# Designing a minibinder for a bacterial DUF2203 protein

A tryptophan stands in a loop of the target, a bacterial DUF2203 domain-containing protein, beside a helical surface that mixes greasy and charged side chains. An 87-residue minibinder is modeled against this site. All structures here are computed, so every effect on binding is a prediction rather than a measurement.

Target sequence: MDHEDLVIFKRMFTPQQANKRLPLVKKIVGEIIEKGQLIRKKLNQSEVDDELRQECAGLEAEINTLMNELEELGCFYKDWNFTIGLVDFPAVINGQKVFLCWRSDESFIRWYHPIEEGYASRKLIPENLLDD

Starting binder: KKKKKKEVIKELLSMLKKGKKNKDKKIIMLALFMFRNVFANDKDSPEAVKMAEKIKRYVNQNFGDYDDLIDELIELLEKELEELEKE

Each variant makes replacements in the incumbent, the best binder so far, and is compared with it.

## R36V

The binder's R36, in helix 2, hydrogen-bonds to the target's N81. What is the verdict on R36V?

Detrimental, the prediction says. No reliable bound arrangement emerges, perhaps because valine cannot supply that hydrogen bond.

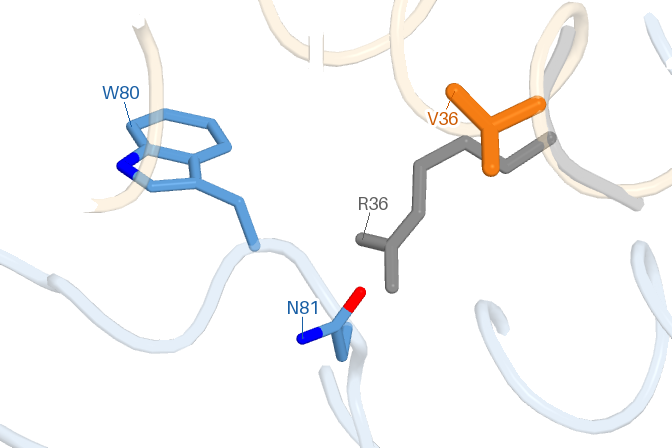
R36V near the target's W80 and N81, with the old side chain gray, the new one orange and target residues blue. Here and below, any dashes link polar atoms that lie close in one sampled model; a bond that most other predictions lack is treated as absent in the text.

## K26R

K26, in helix 2, touches the target's M67, hydrogen-bonds to N68 and forms a salt bridge with E71. Would you keep K26R or drop it?

Keep it; predicted binding improves. Arginine preserves those interactions, adds hydrogen bonds to the target's N64 and reaches W80. Its broad guanidinium group probably serves more partners than lysine can, offsetting packing lost by the binder's M29 and L32.

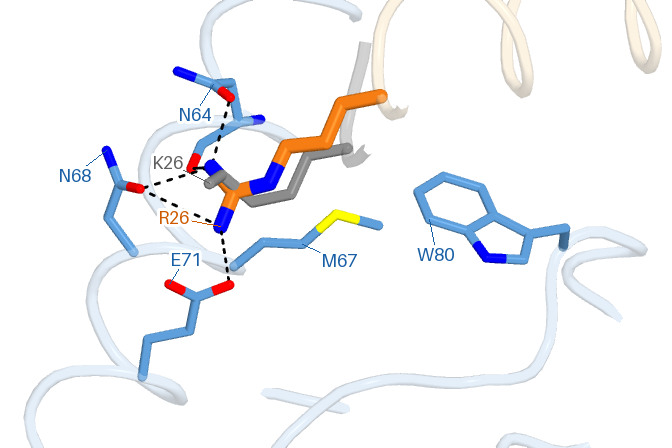
K26R with the target's N64, M67, N68, E71 and W80.

## K1N

The binder's first residue only grazes the target's S46. Is K1N one to keep, cut or shrug at?

Keep; modeled binding improves. Asparagine hydrogen-bonds to the backbone of S46, which may steady the binder's tip. Meanwhile, the target's R53 gains contact with the binder's K10 and loses its salt bridge to E7.

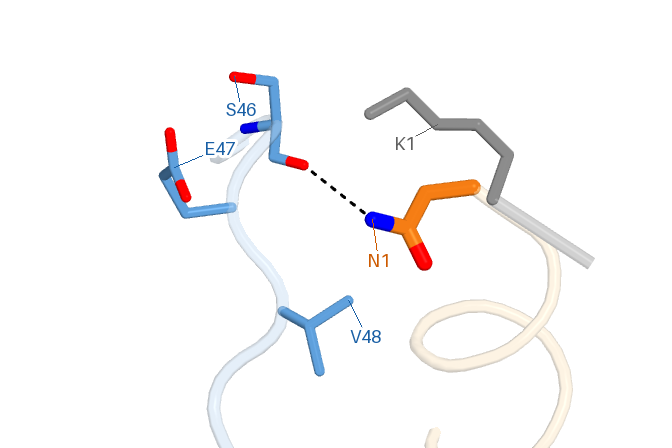
K1N beside the target's S46, E47 and V48.

## F33W

F33, in helix 2, nestles among the target's G36, I39, R40, N81 and F82. What would F33W do to target engagement?

Probably little, by the prediction, so the incumbent stays. Tryptophan meets the same residues, suggesting that the pocket accepts a larger ring without rewarding it.

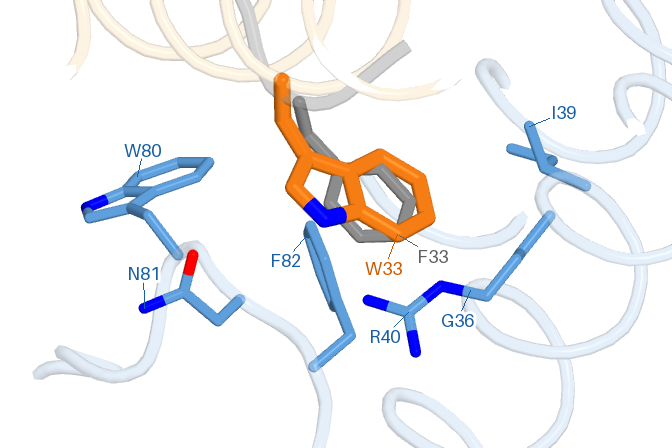
F33W among the target's G36, I39, R40, N81 and F82.

## F33L

And the verdict on F33L, which puts leucine into that same pocket?

Strongly detrimental in the prediction, with no dependable placement of the binder. Since tryptophan is tolerated, the pocket likely needs a large, flat ring, and hydrophobicity alone falls short.

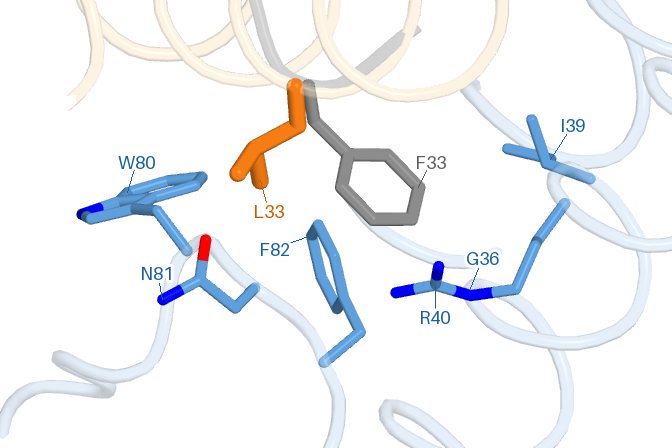
F33L laid onto the earlier design's pose, near the target's G36, I39, R40 and F82.

## R36Y

R36Y replaces the arginine that bonds to the target's N81. Would you keep this variant or drop it?

Drop it; predicted binding suffers badly. Tyrosine leans on the target's W80 instead of bonding to N81, while the binder's R26 loses its hold on W80 and the N64 backbone. Together with valine, this suggests the position needs arginine's long, polar reach.

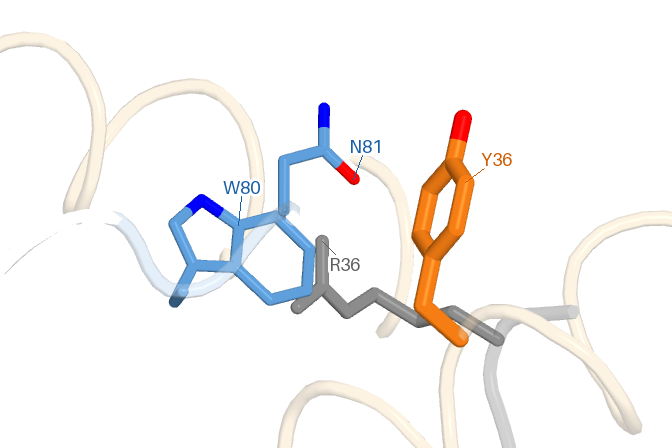
R36Y beside the target's W80 and N81.

## V38I

V38, in helix 2, rests against the target's L43. What is the call on V38I?

Cut; modeled binding worsens. Isoleucine still touches L43, but contacts elsewhere reshuffle: the binder's F63 gains the target's E117, for instance, while the binder's K3 loses its salt bridge to D50. The extra bulk may nudge a snug fit.

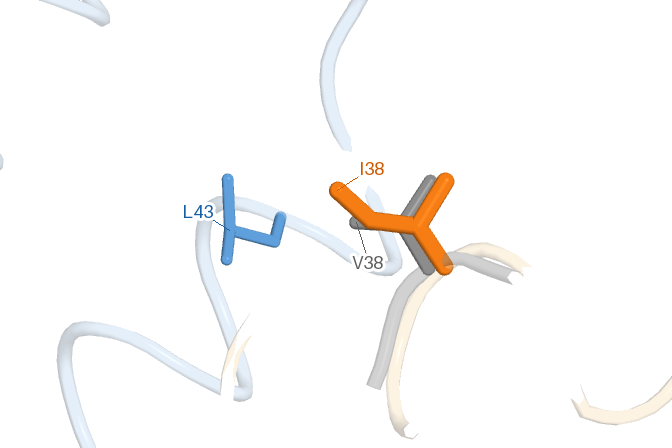
V38I against the target's L43.

## M29V

M29, in helix 2, lies against the target's W80. What follows for engagement from M29V?

Probably much weaker engagement, as the model finds no convincing complex. Flexible methionine can drape over an indole ring, whereas short, branched valine may fail to reach it and suits a helix less well.

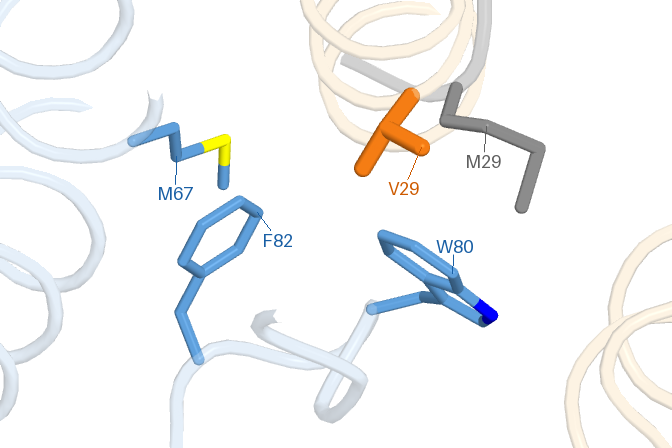
M29V near the target's M67, W80 and F82.

## N37T

N37, in helix 2, touches and hydrogen-bonds to the target's R40. What is the verdict on N37T?

Detrimental, as predicted. Threonine packs against the target's R40 and L43 but makes no hydrogen bond to them, which plausibly accounts for the decline.

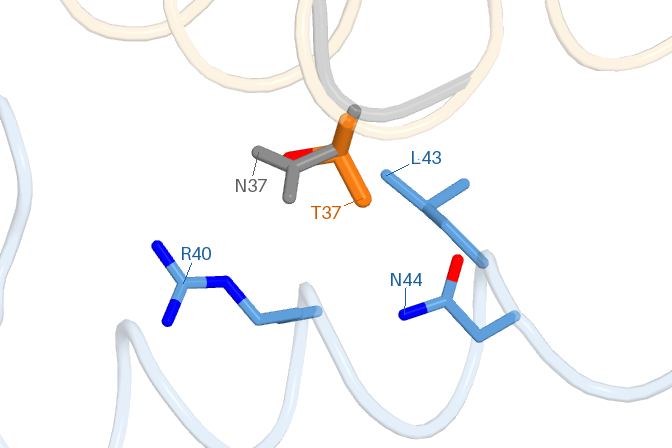
N37T with the target's R40, L43 and N44.

## Q61D

Q61, in a binder loop, has no lasting contact with the target. Keep Q61D or drop it?

Keep it; predicted binding improves. Aspartate makes no lasting contact either, although the binder's R26 gains a hydrogen bond to the backbone of the target's M67. The contacts offer no direct explanation.

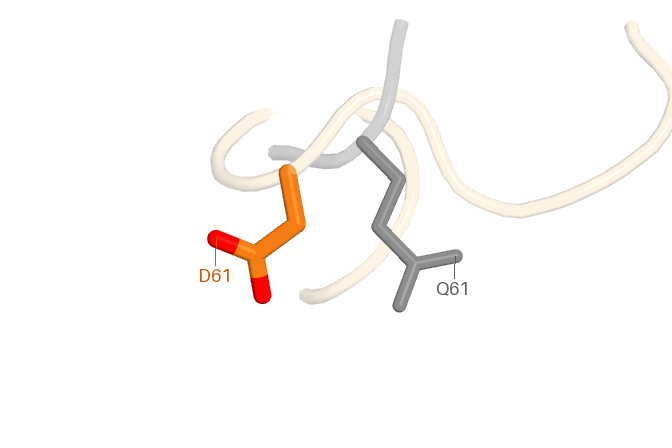
Q61D, with no target residue close enough to be drawn.

## E7R+M29A

E7, in helix 1, touches the target's R53, and M29 touches the target's W80. Is E7R+M29A a keep, a cut or a toss-up?

Cut; predicted binding worsens sharply, and no trustworthy pose appears. Arginine could repel R53, and alanine could leave W80 uncovered. The M29V result makes the second plausible, but neither replacement is tested alone.

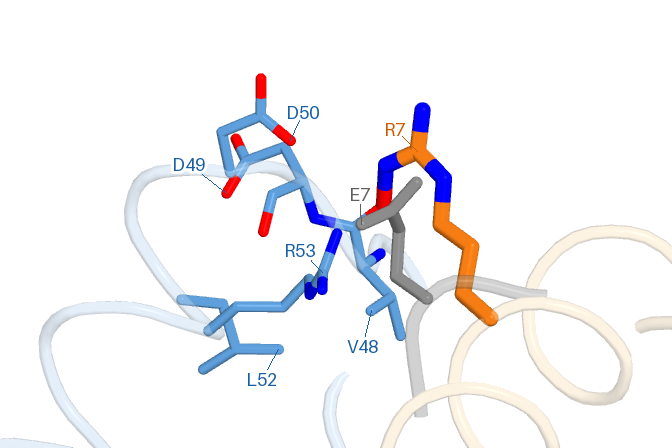
E7R near the target's D49, D50 and R53.

## K4N

K4, in helix 1, hydrogen-bonds to the backbone of the target's L43 and Q45 and touches V48. How would K4N affect engagement?

Probably far weaker engagement, by the model. Asparagine retains V48 and bonds to the target's E47, but the backbone bonds vanish, as does packing by the binder's E7 and V8. In this pose, lysine's length seems to anchor the helix.

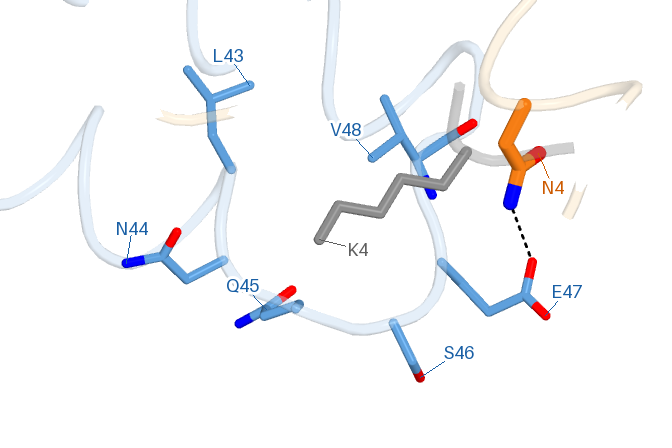
K4N with the target's L43, Q45, E47 and V48.

## N37V

N37V replaces the asparagine that bonds to the target's R40. The verdict?

Predicted to be strongly detrimental, with no credible docking. Valine resembles threonine in shape but lacks its hydroxyl and fares worse, so polarity appears to matter here.

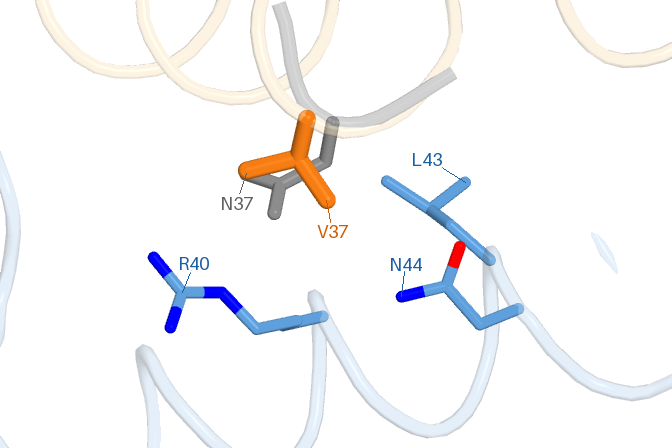
N37V laid onto the earlier design's pose, near the target's R40, L43 and N44.

## M15R

M15, in helix 1, only brushes the target's E60. Would you keep M15R?

Keep it; modeled binding improves. Arginine forms a salt bridge with E60, likely turning a marginal contact into a useful one. The pose also shifts: the binder's K4 gives up its backbone bonds and settles against the target's E47 and D49.

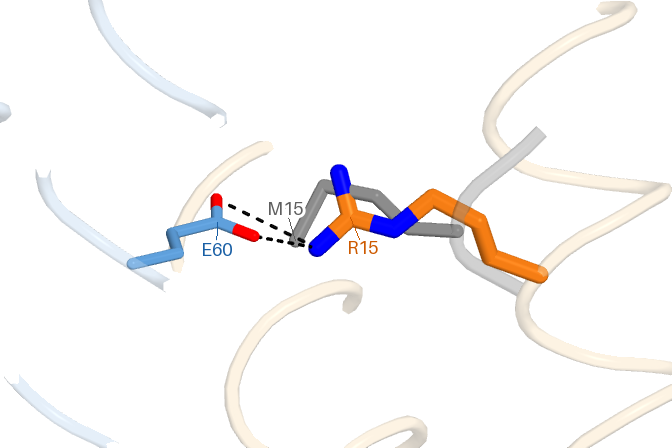
M15R facing the target's E60.

## K4N+I27S

K4 now touches the target's D49 and forms a salt bridge with E47, while the binder's I27, in helix 2, has no persistent target contact. What is the call on K4N+I27S?

Keep; predicted binding improves. N4 hydrogen-bonds to the target's E47 and packs along E47, V48 and D49, while S27 stays out of contact. K4N may be less costly now that lysine's backbone bonds are already gone, but the gain cannot be assigned to either replacement.

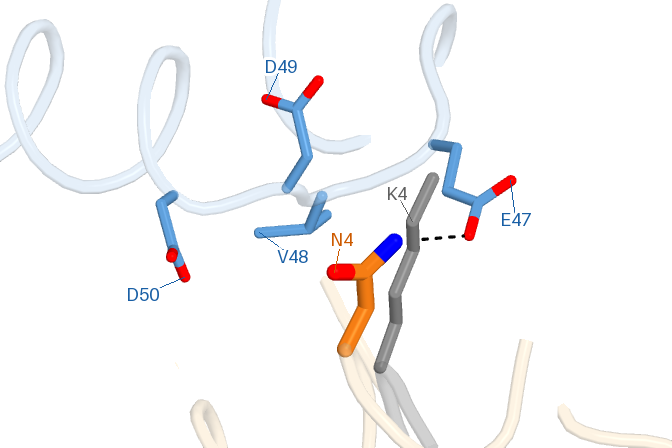
K4N beside the target's E47, V48, D49 and D50.

## N62D

N62, in a binder loop, hydrogen-bonds to the backbone of the target's E117. What consequence would N62D have for engagement?

Probably no real change in the prediction, so the incumbent stands. Aspartate trades that bond for a salt bridge with the target's K78 but also approaches the target's D88. Attraction and repulsion may cancel.

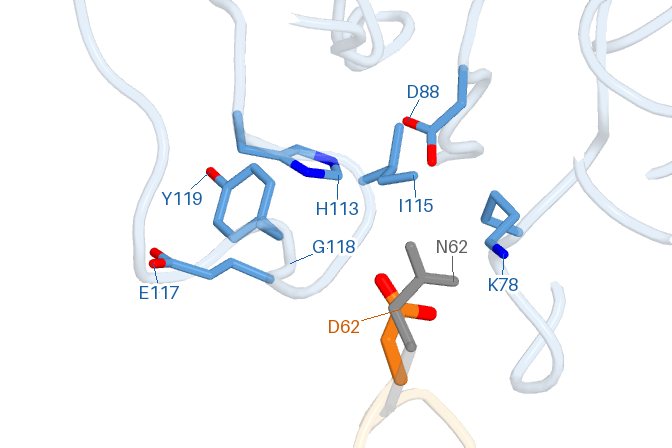
N62D among the target's K78, D88, E117 and G118.

## The resulting binder

The overall best carries K1N+K4N+M15R+K26R+I27S+Q61D. It is predicted to bind far better than the starting design, with a confidently modeled interface.

Final binder: NKKNKKEVIKELLSRLKKGKKNKDKRSIMLALFMFRNVFANDKDSPEAVKMAEKIKRYVNDNFGDYDDLIDELIELLEKELEELEKE

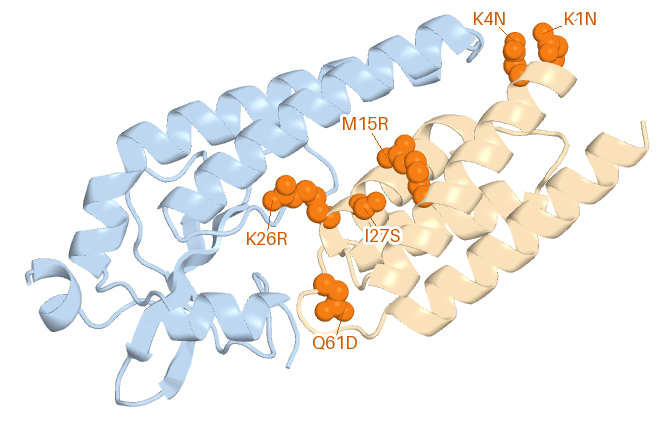
The final complex, with the target pale blue, the binder pale orange and side chains that differ from the start as orange spheres.

## What does this target want from a binder?

The predictions favor an interface centered on binder helix 2. They call for a large aromatic at 33 in the pocket by the target's I39 and F82, methionine at 29 against the target's W80, and compact valine at 38 against the target's L43.

Around that core, they favor polar side chains that reach their partners: arginine at 26 for the target's N64, N68 and E71, arginine at 15 for E60, arginine at 36 for N81, and asparagine at 37 near R40 and N44. Asparagine at 1 and aspartate at 61 also help, while the preference at 4 appears to depend on the pose and accompanying replacements.

They argue against shrinking the side chains at 29 or 33, enlarging the one at 38, or giving up the hydrogen bonds at 36 and 37 for packing alone.